# Reshaping a minibinder's interface with NrdH-like glutaredoxin

An arginine stands out at this site on the target, an NrdH-like glutaredoxin: it projects from a helix and pairs with two aspartates of the starting 65-residue minibinder. Every structure and binding effect here comes from computation, not experiment.

Target sequence: MTTPITLWTKPNCVQCNAVKRRLVEGLTHQANLSPEQVKQDWQRLIELGRVQEFDLTEPEHADTLKYFKEVLGYSSAPVTEYKNSAVPDMNFPGYNPAEIDKMIERWKSDHEADAARS

Starting binder: SNPEAEKELFDKLDEVVKKRGLKDINEAAQAVKEEHPEVVAKLSEAQLDDLFIEYAKRNGLKFPL

Each trial modifies the baseline, meaning the best design so far. Replacements are always in the binder.

## The terminal leucine and helix 4

Trial 1 combines D49I and L65T. Binder D49, on helix 4, forms a salt bridge with target R21. The binder's terminal L65 nestles among target L56, L65, K69 and Y74 through A77, pairing backbones with S75. Predicted affinity decreases sharply, and the variant cannot be placed reliably. Either replacement could be responsible.

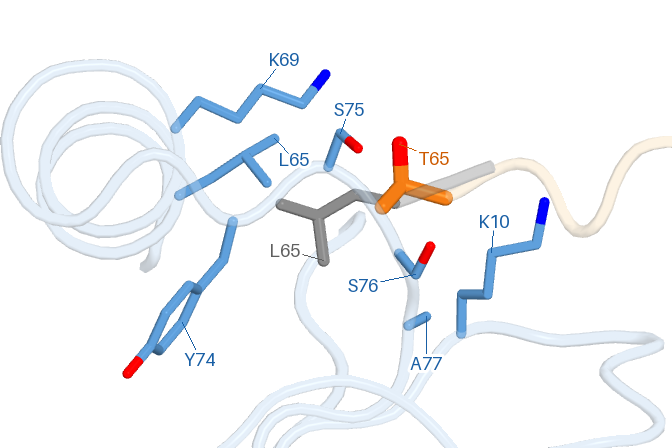
L65T near target K69, Y74 and S75, with the old side chain gray, the new one orange and target residues blue. Here and below, any dashes link polar atoms that lie close in one sampled model; the text goes by what most predictions agree on, which may be fewer bonds.

Trial 2 puts L65Q alone into that pocket. Computed binding goes down steeply, leaving no dependable binding mode. A polar amide is probably a poor substitute for leucine against nonpolar surfaces.

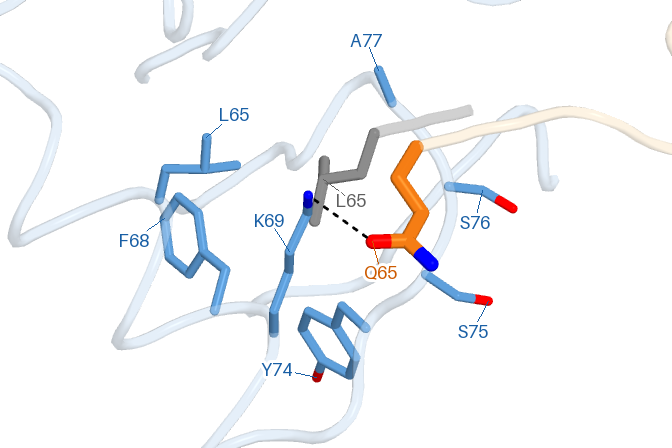
L65Q beside target L65, F68, K69 and Y74.

Trial 3 makes D49L, removing one of the aspartates paired with target R21. The variant is expected to be a much stronger binder and becomes the baseline. L49 rests against target V14, N17 and A18, while binder E45 gains a salt bridge to R21 and binder I53 reaches V14. In this background, leucine seems to cover a largely nonpolar patch while the arginine keeps an acidic partner.

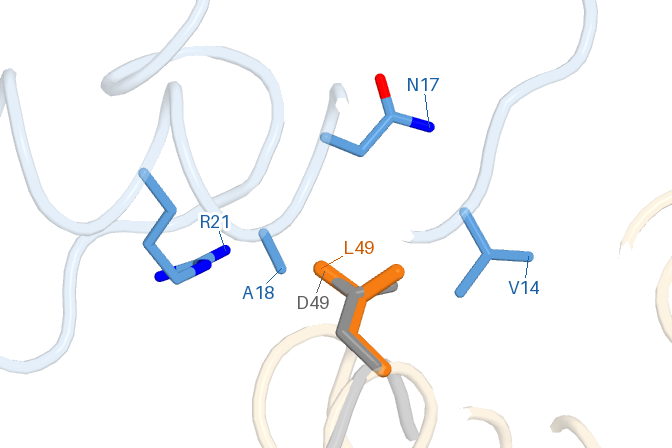
D49L with target V14, N17, A18 and R21.

## The tail and its neighbors

Trial 4 introduces L65R where leucine lies against target L65, K69 and the Y74 to A77 loop. It scores far below the baseline, with no trustworthy placement. A long, positive side chain may fit poorly beside target K69.

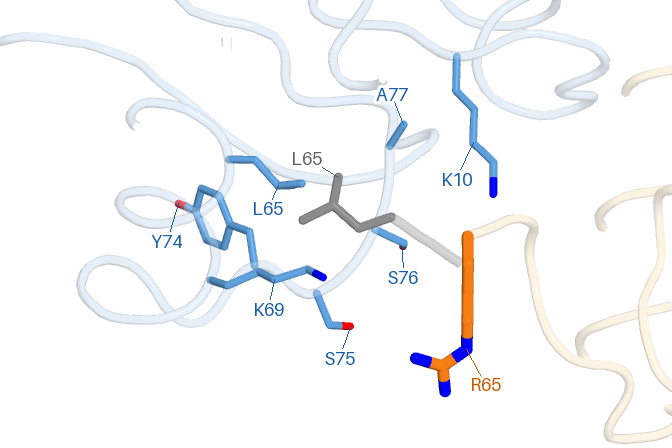
L65R among target K10, L65, K69 and Y74.

Trial 5 tests P64F at a proline whose backbone hydrogen-bonds to target K10. This is predicted to diminish binding greatly. The K10 bond survives, but binder F63 loses its backbone bond to target A77, and binder L49 leaves V14. Proline's rigidity may keep the tail aligned.

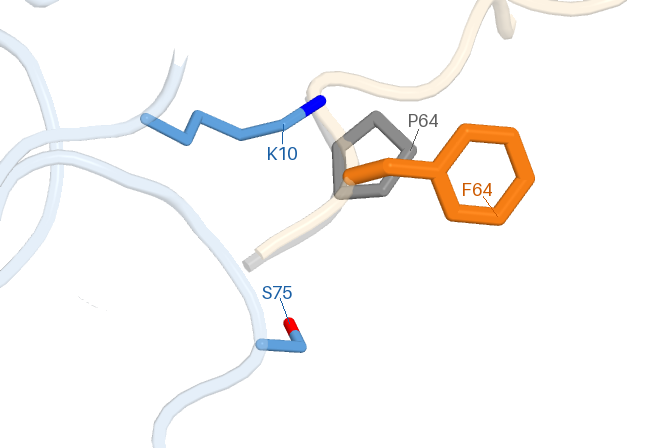
P64F with target K10 and S75.

Trial 6 brings together L49F, D50I and F63Q. Binder L49 covers the target's V14 patch, D50 grazes target Y95, and F63 meets target Q15 and bonds to the A77 backbone. Predicted affinity falls a long way. No convincing complex emerges, so crowding at 49 and lost packing at 63 are only possibilities.

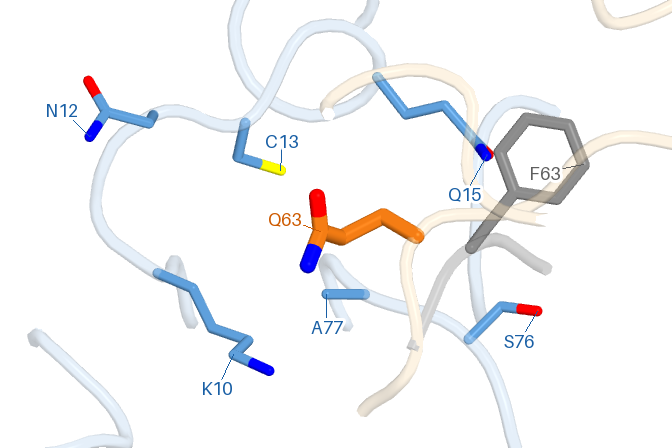
F63Q near target Q15, S76 and A77.

Trial 7 pairs A46I, at an alanine touching target R21, with F63M, at the contact with target Q15 and A77. The pair scores far below the baseline. I46 still touches R21, and M63 keeps Q15 while its backbone bond shifts to target S76. Binder L49 loses target V14, and binder L65 loses Y74. The bulkier, branched isoleucine might displace the binder, but neither replacement is isolated.

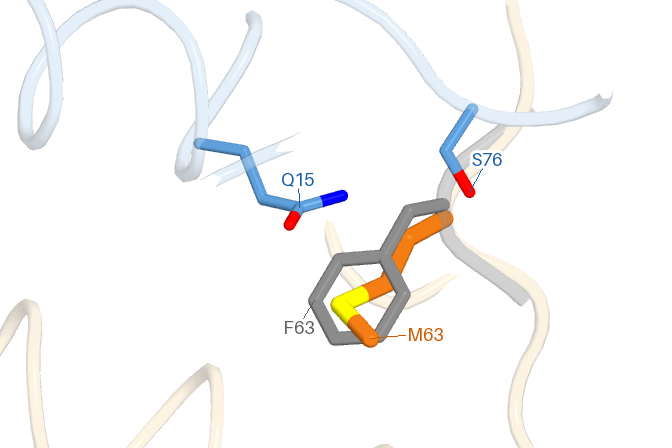
F63M beside target Q15 and S76.

## Around the target's cysteine loop and Y95

Trial 8 makes I25L, N26L and L49I. Binder I25 brushes target V14, and L49 covers V14, N17 and A18. Binder N26 lies against target N12 and C13 and hydrogen-bonds to the N12 and V14 backbones. A much weaker binder is expected, and its position is uncertain. Leucine cannot make asparagine's side-chain hydrogen bonds, which plausibly contributes.

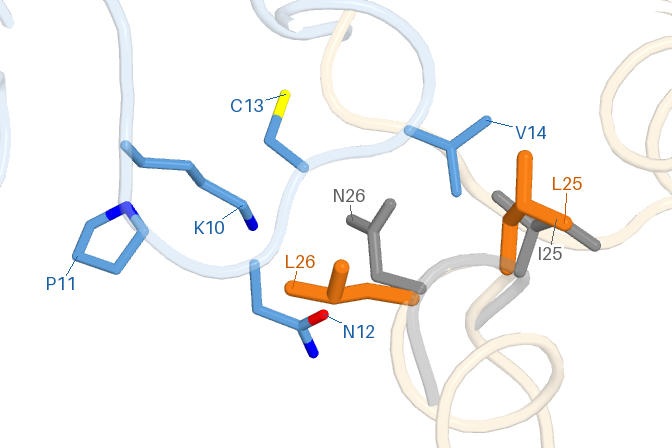
N26L and I25L overlaid on the earlier design's pose, near target N12, C13 and V14.

Trial 9 combines D50L, at the aspartate skimming target Y95, with F63M, at the phenylalanine against target Q15. Computed binding goes up, and both replacements enter the baseline. L50 now packs against Y95, while M63 contacts Q15 and bonds through its backbone to target S76. Leucine against an aromatic ring is a plausible source of the gain, although methionine's share is unknown.

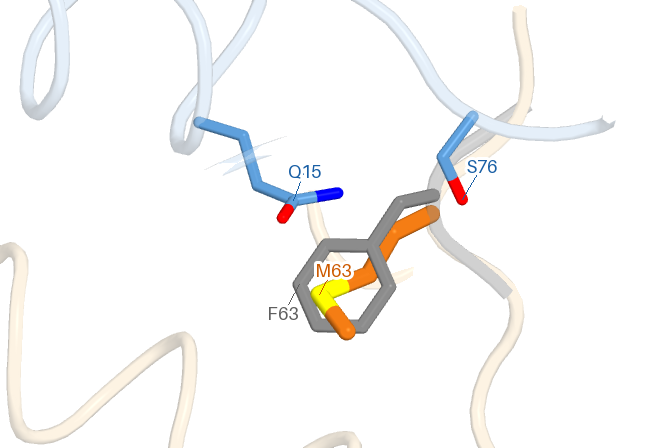
F63M with target Q15 and S76.

## The R21 edge and the terminal pocket

Trial 10 tries E45W and L65T. Binder E45 pairs with target R21 and touches P35, while binder L65 fills the pocket by target Y74. Predicted affinity decreases greatly, and no reliable arrangement is found. Losing the charge pair, shrinking the pocket residue, or both could explain it.

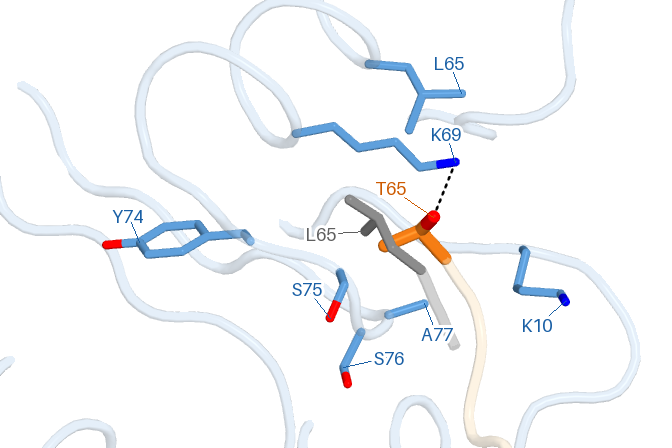
L65T amid target L65, K69, Y74 and S75.

Trial 11 applies L65Q to the current baseline, again replacing the leucine against the target's Y74 to A77 loop. It scores far lower and has no well-defined placement. The pocket's apparent preference for a nonpolar occupant thus holds in two backgrounds.

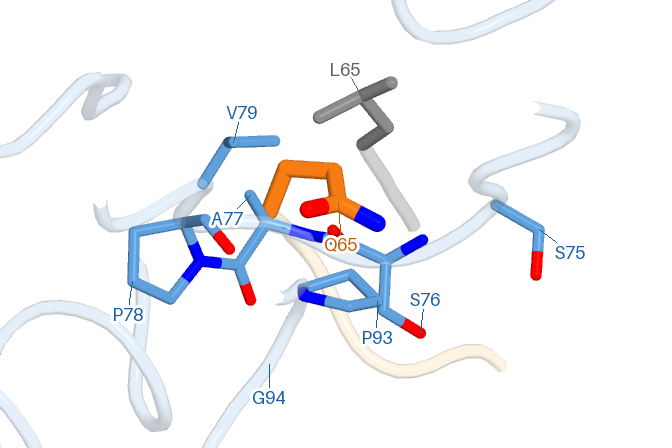
L65Q superimposed on the earlier design's pose, near target S75, S76, A77 and V79.

Trial 12 makes N26D, E45S and L65F, at residues facing the target's N12 loop, R21 and the terminal pocket, respectively. Computed binding is essentially unchanged, so the baseline stays. D26 retains the loop contacts and adds a salt bridge to target K10, and S45 hydrogen-bonds to R21. F65 additionally reaches target L56, F68 and V79, and binder P64 gains a backbone bond to A77. The pocket seems to accept a larger hydrophobe, though gains and losses may cancel.

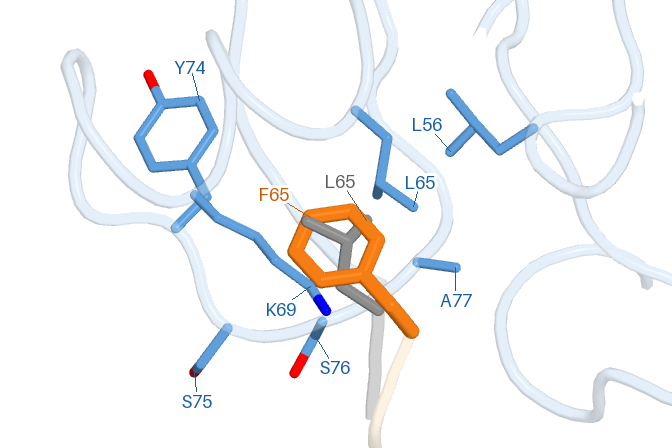
L65F among target L56, L65, K69 and Y74.

Trial 13 joins E45Q, at the salt bridge to target R21, with M63R, at the contact with target Q15 and S76. Together they are predicted to diminish binding severely, and the complex is poorly defined. Removing an acid and adding a base may be unfavorable at a site bearing R21 and K10.

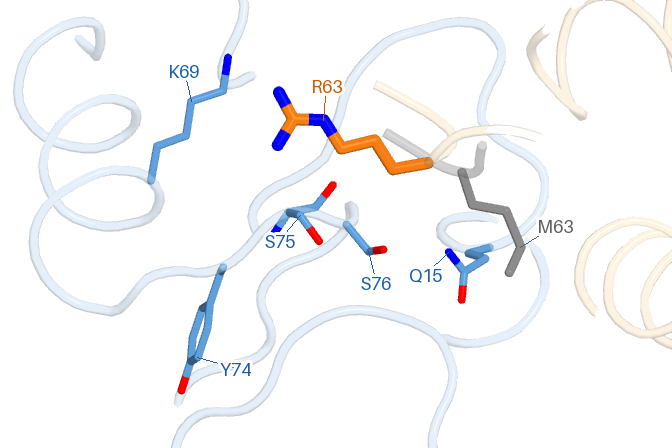
M63R laid onto the earlier design's pose, near target Q15, Y74 and S76.

## The helix 4 face and the periphery

Trial 14 introduces L49V and L50I at the leucines covering the target's V14 patch and Y95. Computed binding drops sharply, with no credible placement. Both new residues are hydrophobic but branch next to the backbone, so shape, reach or lower helix propensity may matter.

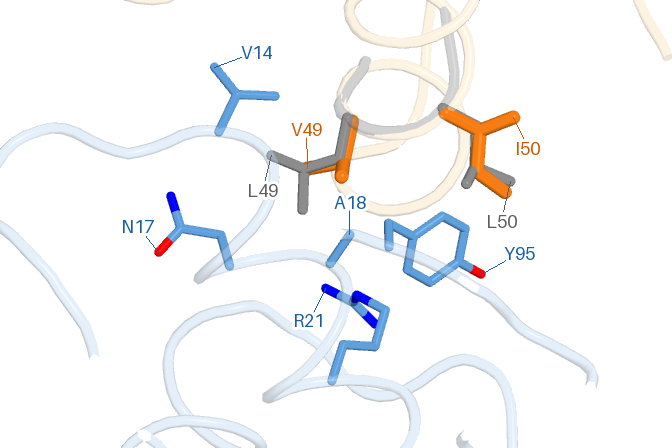
L49V and L50I with target V14, N17, A18, R21 and Y95.

Trial 15 combines H36F, at a loop residue with no lasting target contact, and L49D, on the target's V14 patch. The variant scores about level with the baseline and is not kept. D49 only grazes the patch, and binder E45 loses its bridge to target R21. The contacts do not explain this tie. Leucine's advantage may depend on background, or F36 may compensate indirectly.

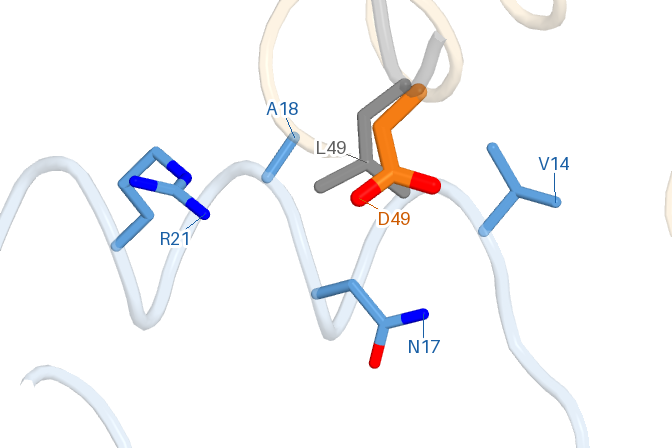
L49D beside target V14, N17, A18 and R21.

Trial 16 makes A5E in helix 1, E27D in helix 2 and S44T in a loop, where none of the old residues consistently touches the target. Predicted affinity increases, and all three join the baseline. D27 just reaches target N12, and binder P64 gains a backbone bond with target A77. The effect may be indirect and cannot be assigned to one replacement.

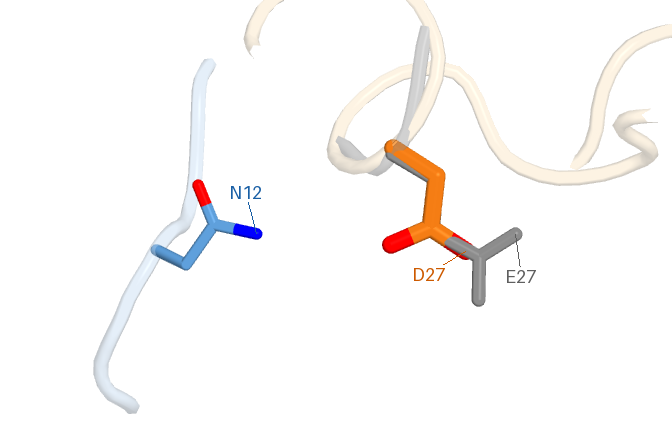
E27D next to target N12.

Trial 17 pairs I25L, at a glancing contact with target V14, and M63K, beside target Q15 and S76. This variant is expected to be a far weaker binder. L25 settles against V14 and K63 keeps methionine's contacts, but binder L65 loses target Y74. As with M63R, positive charge may disturb the tail, though neither is tested alone.

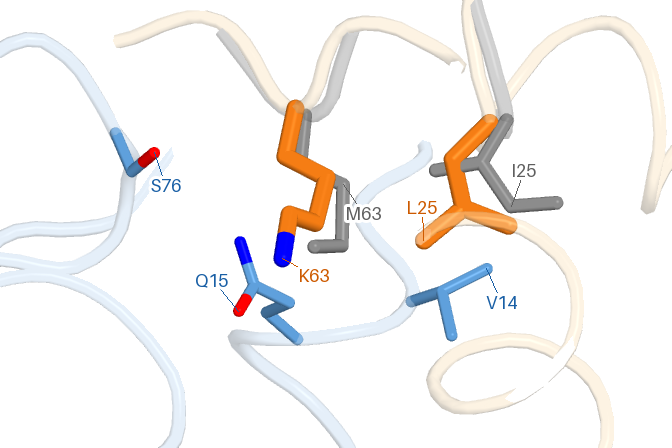
M63K and I25L with target V14, Q15 and S76.

## The whole interface

The best design comes from trial 16 and carries A5E, E27D, S44T, D49L, D50L and F63M. It scores far above the start, with a confidently modelled interface.

Final binder: SNPEEEKELFDKLDEVVKKRGLKDINDAAQAVKEEHPEVVAKLTEAQLLLLFIEYAKRNGLKMPL

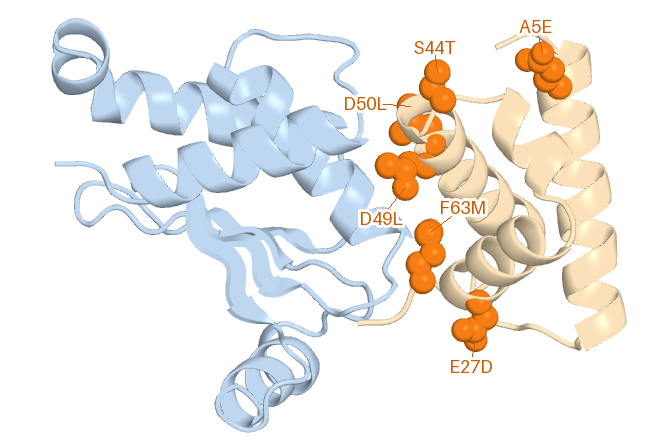
The final complex, with the target pale blue, the binder pale orange and side chains that differ from the start as orange spheres.

The predictions favor a sizable hydrophobe at binder position 65: leucine, or possibly phenylalanine. They also favor proline at 64 and methionine or phenylalanine at 63, with the tail's backbone bonding to the target's S75 to A77 stretch.

On helix 4, the favored face has leucines at 49 and 50, which join F52 and I53 in covering target V14, Q15, A18 and Y95, although aspartate at 49 is tolerated in one combination. Polar partners complete the interface: binder N26 for the backbone around target C13, and binder E45 for target R21.

The clearest things to avoid are glutamine or arginine at 65 and phenylalanine at 64. Combined replacements also argue, less firmly, against threonine at 65, positive charge at 63, leucine at 26, and β-branched residues at 46, 49 and 50.